Scientist: The site has a single tryptophan, on a beta strand amid a largely hydrophobic surface. The target is a plasmid stabilization protein from Verrucomicrobiaceae, and the binder is a nanobody, with both chains numbered sequentially.

Target: MLPAVFHQEAIQELEEAVVWYAERSPRVAARFQEAIEAGVRSAQEHPERHAFLRQTGKRAVRLDRYPYLIVYEQHPGHIWINAIAHEKRHPDYWLGREL

Starting nanobody: QVQLQESGGGLVQAGGSLRLSCAASGSSISNSLVGWYRQAPGKEREQVAGIDSGGSAAYADSVKGRFTISRDNDTVYLQMNSLKPEDTAVYYCAAFVQLRGTTWWDAAYWGQGTQVTVSS

How do they meet?

Colleague: All structures and binding effects here are predicted by computer, not measured in a laboratory. In CDR3, the binder's Trp105 makes backbone hydrogen bonds with the target's Ala4 and Phe6, while Trp104 nestles among the target's Phe6, Leu14, Glu37 and Val40. The nanobody's framework meets the target's Pro76, His78 and Leu99. That target tryptophan, Trp80, lies nearby.

Scientist: Each trial mutates the best nanobody so far, the reference. What does Y59G in CDR2 do?

Colleague: It is predicted to destabilize the complex greatly. Tyr59 only grazes the target's Pro76, yet with glycine no reliable binding pose emerges. Glycine's flexibility may loosen this part of the nanobody.

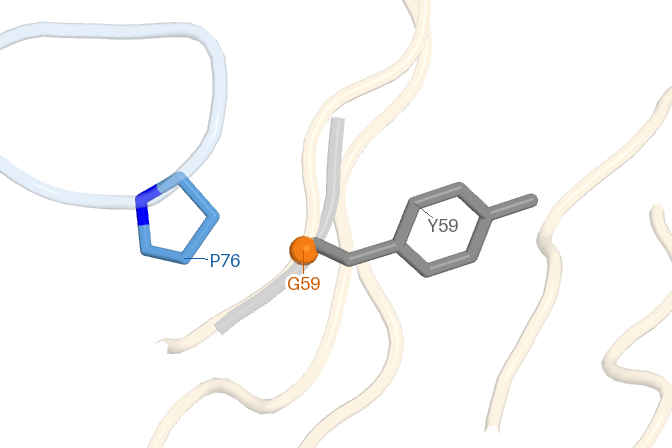
Y59G beside the target's Pro76, with the old side chain gray, the new one orange and target residues blue. Here and below, any dashes link polar atoms that lie close in one sampled model; the discussion ignores those that don't recur across predictions.

Scientist: What about L33S in CDR1?

Colleague: Strong destabilization is predicted. Leu33 rests against the target's Pro3, and the serine variant has no dependable pose. A small polar side chain probably cannot cover proline's nonpolar ring.

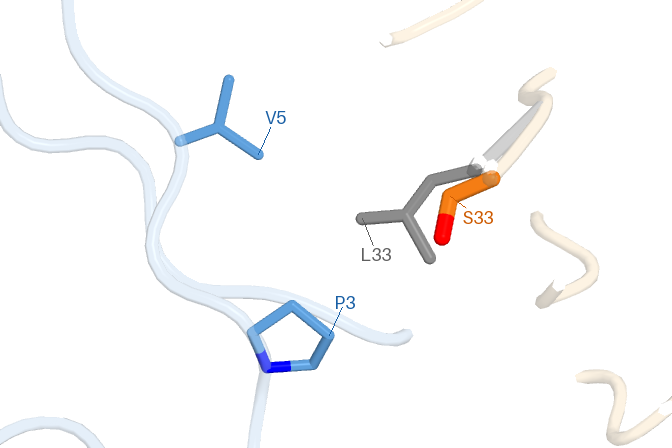
L33S laid onto the earlier design's pose, with the target's Pro3 and Val5.

Scientist: And G50N in CDR2 together with F96M in CDR3?

Colleague: The pair is predicted to destabilize the complex severely. Gly50 was just within reach of the target's Pro76, and Phe96 lay against its Val5 and His78. The new pose is uncertain. Asparagine might crowd the interface, but neither mutation is tested alone.

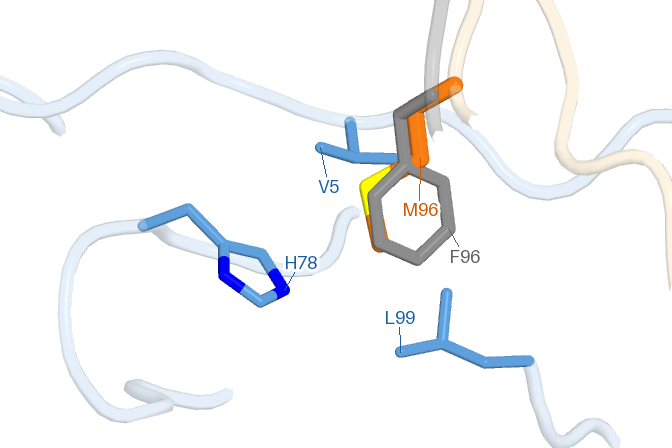
F96M with the target's Val5, His78 and Leu99.

Scientist: How does L33V fare?

Colleague: The prediction is a much less stable complex, with no trustworthy pose. Valine is hydrophobic but shorter than leucine, so it may fall short of the target's Pro3.

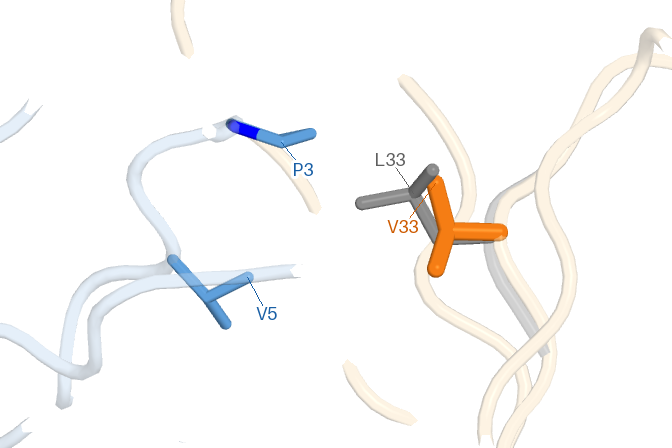
L33V laid onto the earlier design's pose, with the target's Pro3 and Val5.

Scientist: What happens with R100K in CDR3?

Colleague: It is predicted to destabilize the complex. Both residues are positive and neither touches the target consistently, so the contacts do not explain this.

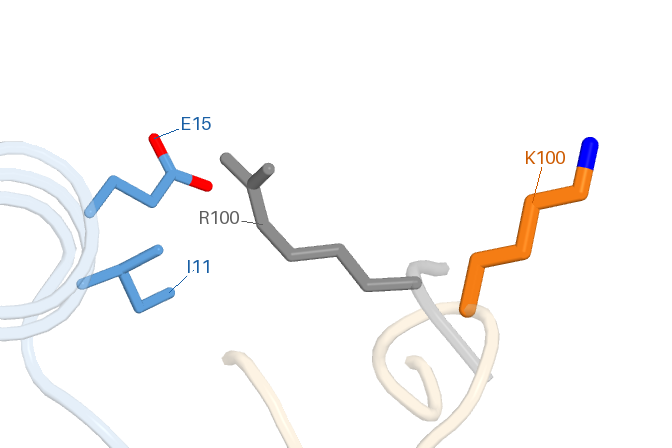
R100K with the target's Ile11 and Glu15.

Scientist: What about Y59N with D106R in CDR3?

Colleague: Together they are predicted to stabilize the complex greatly, and this becomes the reference. Asn59 skims the target's Pro76 as tyrosine did, and Arg106 leans on the target's Ile11 as aspartate did. Arginine's longer chain may cover Ile11 better, and its charge may suit that glutamate-rich helix, but the credit cannot be divided between the mutations.

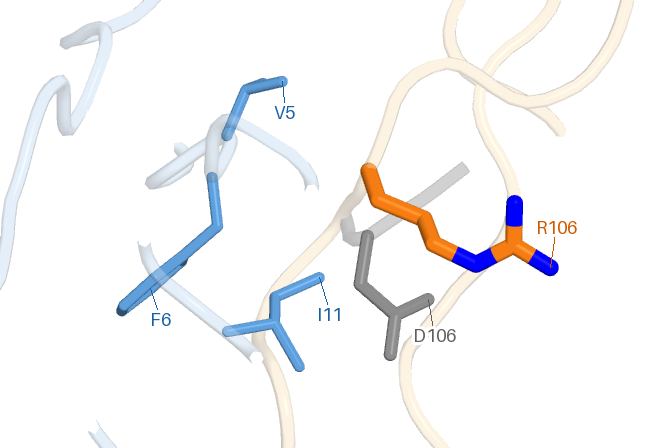
D106R with the target's Val5, Phe6 and Ile11.

Scientist: And T102S, also in CDR3?

Colleague: Predicted stability falls. Neither threonine nor serine holds a lasting contact with the target. The lost methyl group might affect the loop's shape, though that is a guess.

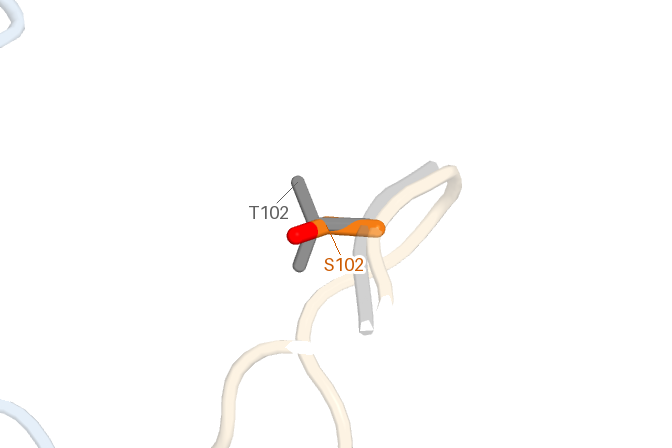
T102S, with no target residue close enough to be drawn.

Scientist: What does F96P do?

Colleague: It is predicted to leave stability about the same, so the reference stays. Proline keeps phenylalanine's contact with the target's Val5. The binder's Ala107 gains a backbone hydrogen bond to the target's Phe6 and touches its Trp80, while the binder's Trp105 stops packing against the target's Ala4. These shifts may offset one another.

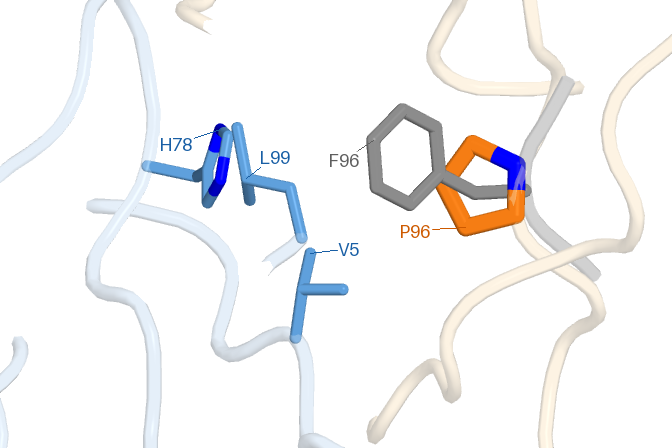
F96P with the target's Val5, His78 and Leu99.

Scientist: How about A107L in CDR3?

Colleague: This is predicted to stabilize the complex and is carried forward. Alanine only brushed the target's Val5, Phe6 and Leu99, whereas leucine settles against that Leu99. The added hydrophobic contact is a plausible cause.

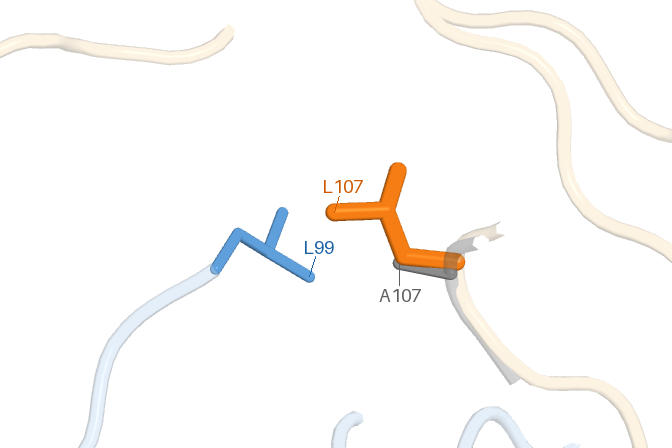
A107L with the target's Leu99.

Scientist: And S56T in CDR2?

Colleague: No real change in stability is predicted, and serine stays. Neither residue engages the target steadily, so the extra methyl group seems to have little to do.

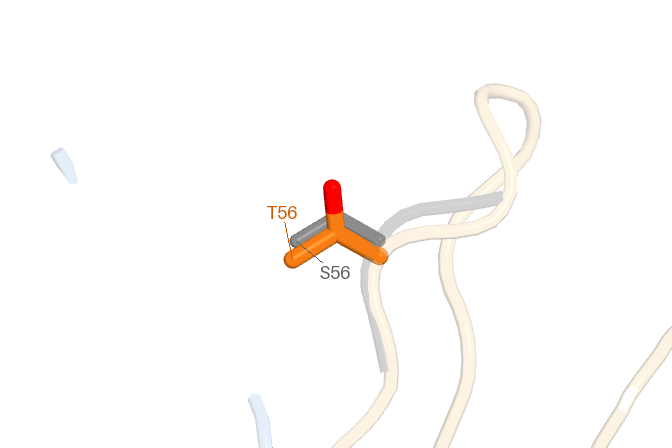
S56T, with no target residue close enough to be drawn.

Scientist: What comes of L107R?

Colleague: A large destabilization is predicted. The side chain leaves the target's Leu99 for its Gln8. The binder's Phe96 also loses the target's Leu99, and Trp105 stops packing on the target's Ala4. A charged group appears to fit this hydrophobic patch poorly, disturbing its neighbors too.

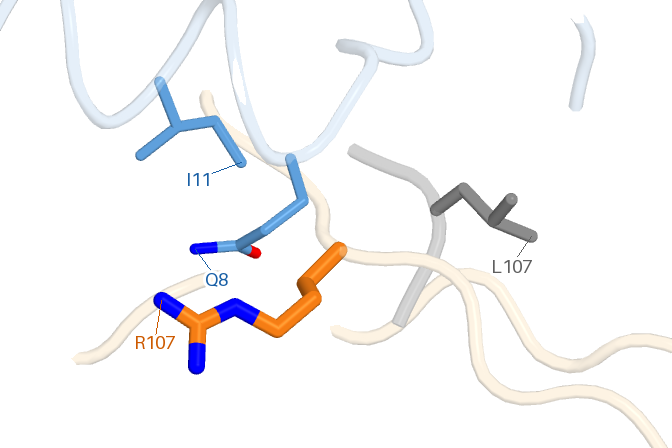
L107R with the target's Gln8 and Ile11, the old binder laid onto the new pose.

Scientist: What about A58W in CDR2?

Colleague: It is predicted to destabilize the complex. Alanine touched the target's Pro76, and tryptophan reaches both Pro76 and Gly77. However, the binder's Gln47 loses its packing against Pro76 and its hydrogen bond to that backbone. The bulky ring seems to displace a more useful interaction.

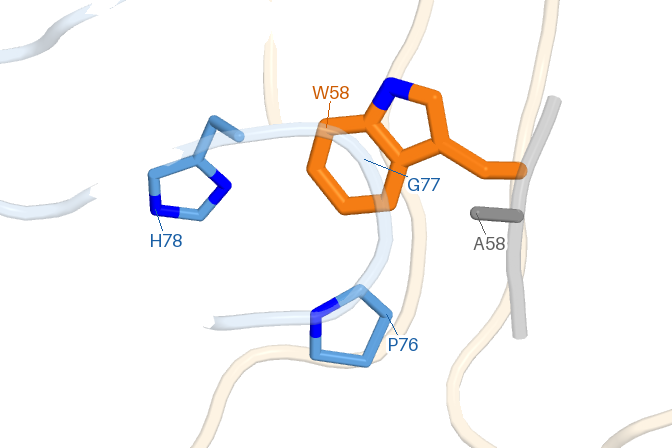
A58W with the target's Pro76, Gly77 and His78.

Scientist: And F96H combined with L107G?

Colleague: Predicted stability hardly moves, and neither is kept. Histidine preserves phenylalanine's contacts with the target's Val5 and Leu99. Glycine gives up leucine's hold on that Leu99 and only skims the target's Val5 and Phe6, while the binder's Leu33 gains the target's His78. Gains may balance losses, but the separate effects are unknown.

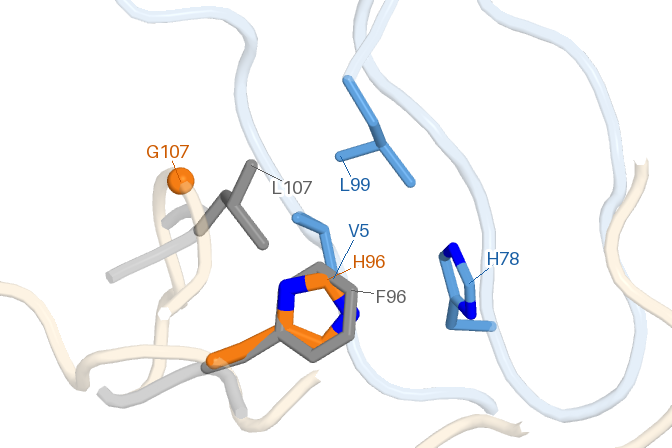
F96H and L107G with the target's Val5, His78 and Leu99.

Scientist: The binder has its own Leu99, in CDR3. What does L99R do?

Colleague: It is predicted to destabilize the complex sharply. Leucine sat against the target's Ile11, whereas arginine merely grazes its Glu15. The binder's Trp105 picks up the target's Pro3, but that and a nearby opposite charge apparently cannot replace the hydrophobic contact.

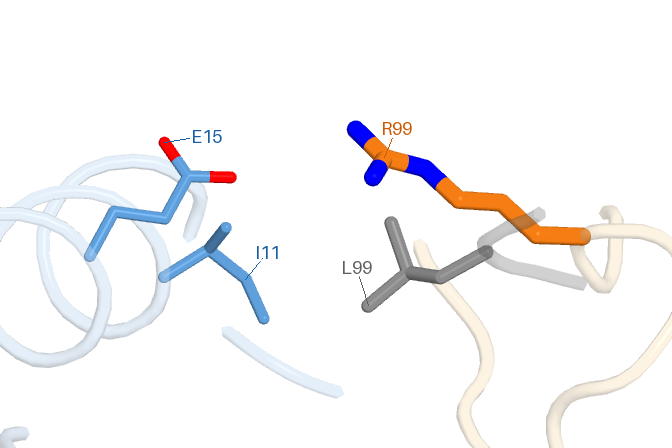
L99R with the target's Ile11 and Glu15.

Scientist: And L99M?

Colleague: The complex is predicted to be about as stable as the reference, which keeps leucine. Methionine also rests on the target's Ile11, suggesting that nonpolar character matters more here than exact shape.

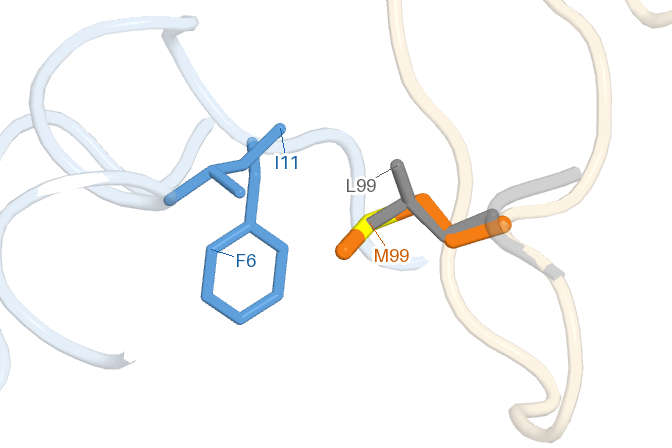
L99M with the target's Phe6 and Ile11.

Scientist: What about W105N with L107Y?

Colleague: Heavy destabilization is predicted. Trp105 paired with the backbone of the target's Ala4 and Phe6 and covered its Ala4 and Val5, while Leu107 met the target's Leu99. The variant has no credible pose. Asparagine could still form backbone bonds, so lost ring packing or crowding by tyrosine might be responsible.

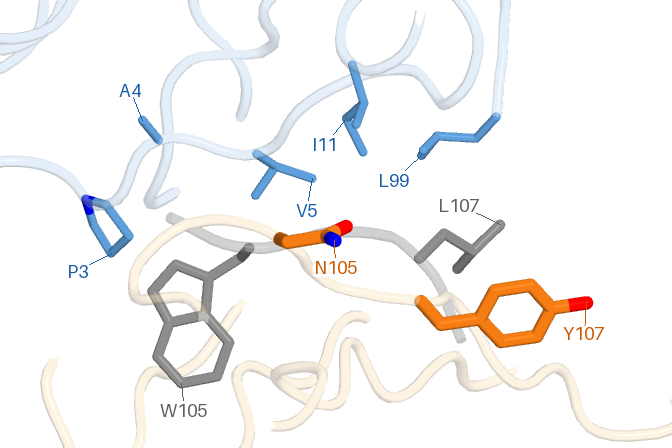
W105N and L107Y laid onto the earlier design's pose, with the target's Pro3, Ala4, Val5, Ile11 and Leu99.

Scientist: How does F96Y fare?

Colleague: It is predicted to stabilize the complex, giving a new reference. The ring keeps the target's Val5 and trades its Leu99 for His78. The binder's Arg45 now meets the target's Leu99, and Leu107 gains the target's Trp80, although Trp105 no longer packs on the target's Ala4. The hydroxyl shows no hydrogen bond to the target, so the benefit may come from this repacking.

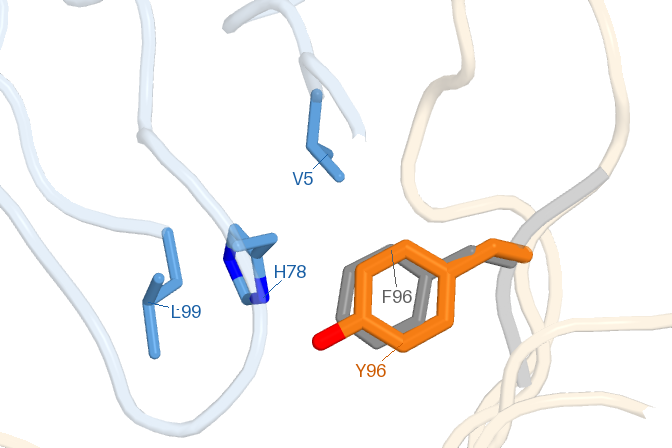
F96Y with the target's Val5, His78 and Leu99.

Scientist: What does L33M do?

Colleague: It is predicted to be roughly neutral for stability, so leucine stays. Methionine is long and nonpolar, and it maintains the contact with the target's Pro3.

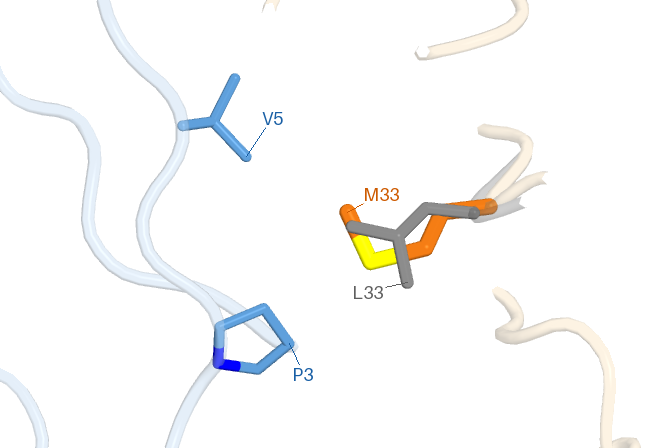
L33M with the target's Pro3 and Val5.

Scientist: And L33V on this reference?

Colleague: It is again predicted to destabilize the complex greatly. Leucine's contact with the target's Pro3 disappears, and valine finds no steady replacement. Along with serine and methionine, this suggests that the position needs reach.

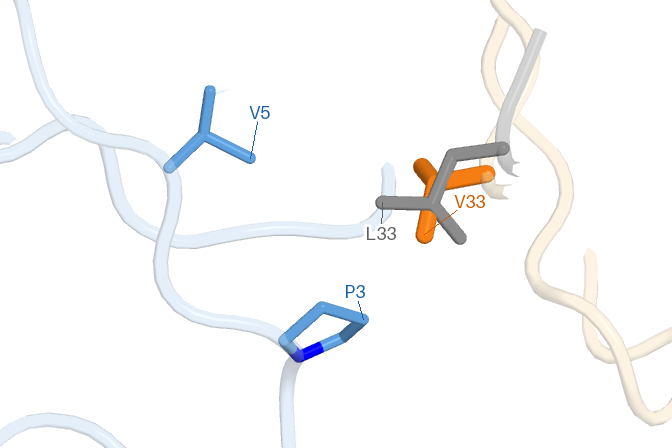
L33V with the target's Pro3 and Val5.

Scientist: Which design comes out best overall?

Colleague: The one carrying Y59N, F96Y, D106R and A107L. It is predicted to form a far more stable complex than the start, with a confidently modelled interface.

Final nanobody: QVQLQESGGGLVQAGGSLRLSCAASGSSISNSLVGWYRQAPGKEREQVAGIDSGGSAANADSVKGRFTISRDNDTVYLQMNSLKPEDTAVYYCAAYVQLRGTTWWRLAYWGQGTQVTVSS

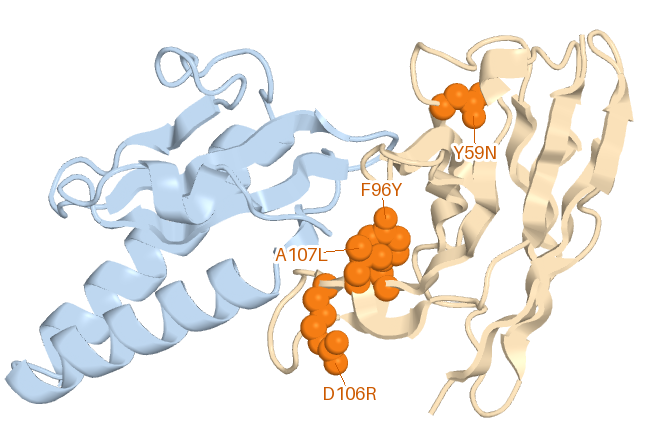
The whole final complex, with the target pale blue, the binder pale orange and side chains that differ from the start as orange spheres.

Scientist: So what does this target want from a binder?

Colleague: The predictions favor a CDR3 that pairs with the backbone of the target's Ala4 and Phe6 and covers the surrounding hydrophobic surface. The binder's Trp105 supplies that pairing and Trp104 lies between strand and helices, though neither is tested alone. Binder position 33 favors leucine or methionine against the target's Pro3, and position 99 favors the same two against its Ile11. Position 96 tolerates several rings, with tyrosine best by the target's Val5 and His78. Leucine at 107 suits the target's Trp80 and Leu99, and the binder's Asn59 and Arg106 are favored as a pair.

The predictions disfavor short side chains at binder position 33, arginine at 99 or 107, glycine at 59, and bulk at 58 that dislodges the binder's Gln47 from the target's Pro76. They also favor leaving the binder's Arg100 and Thr102 alone, since even conservative mutations there reduce predicted stability.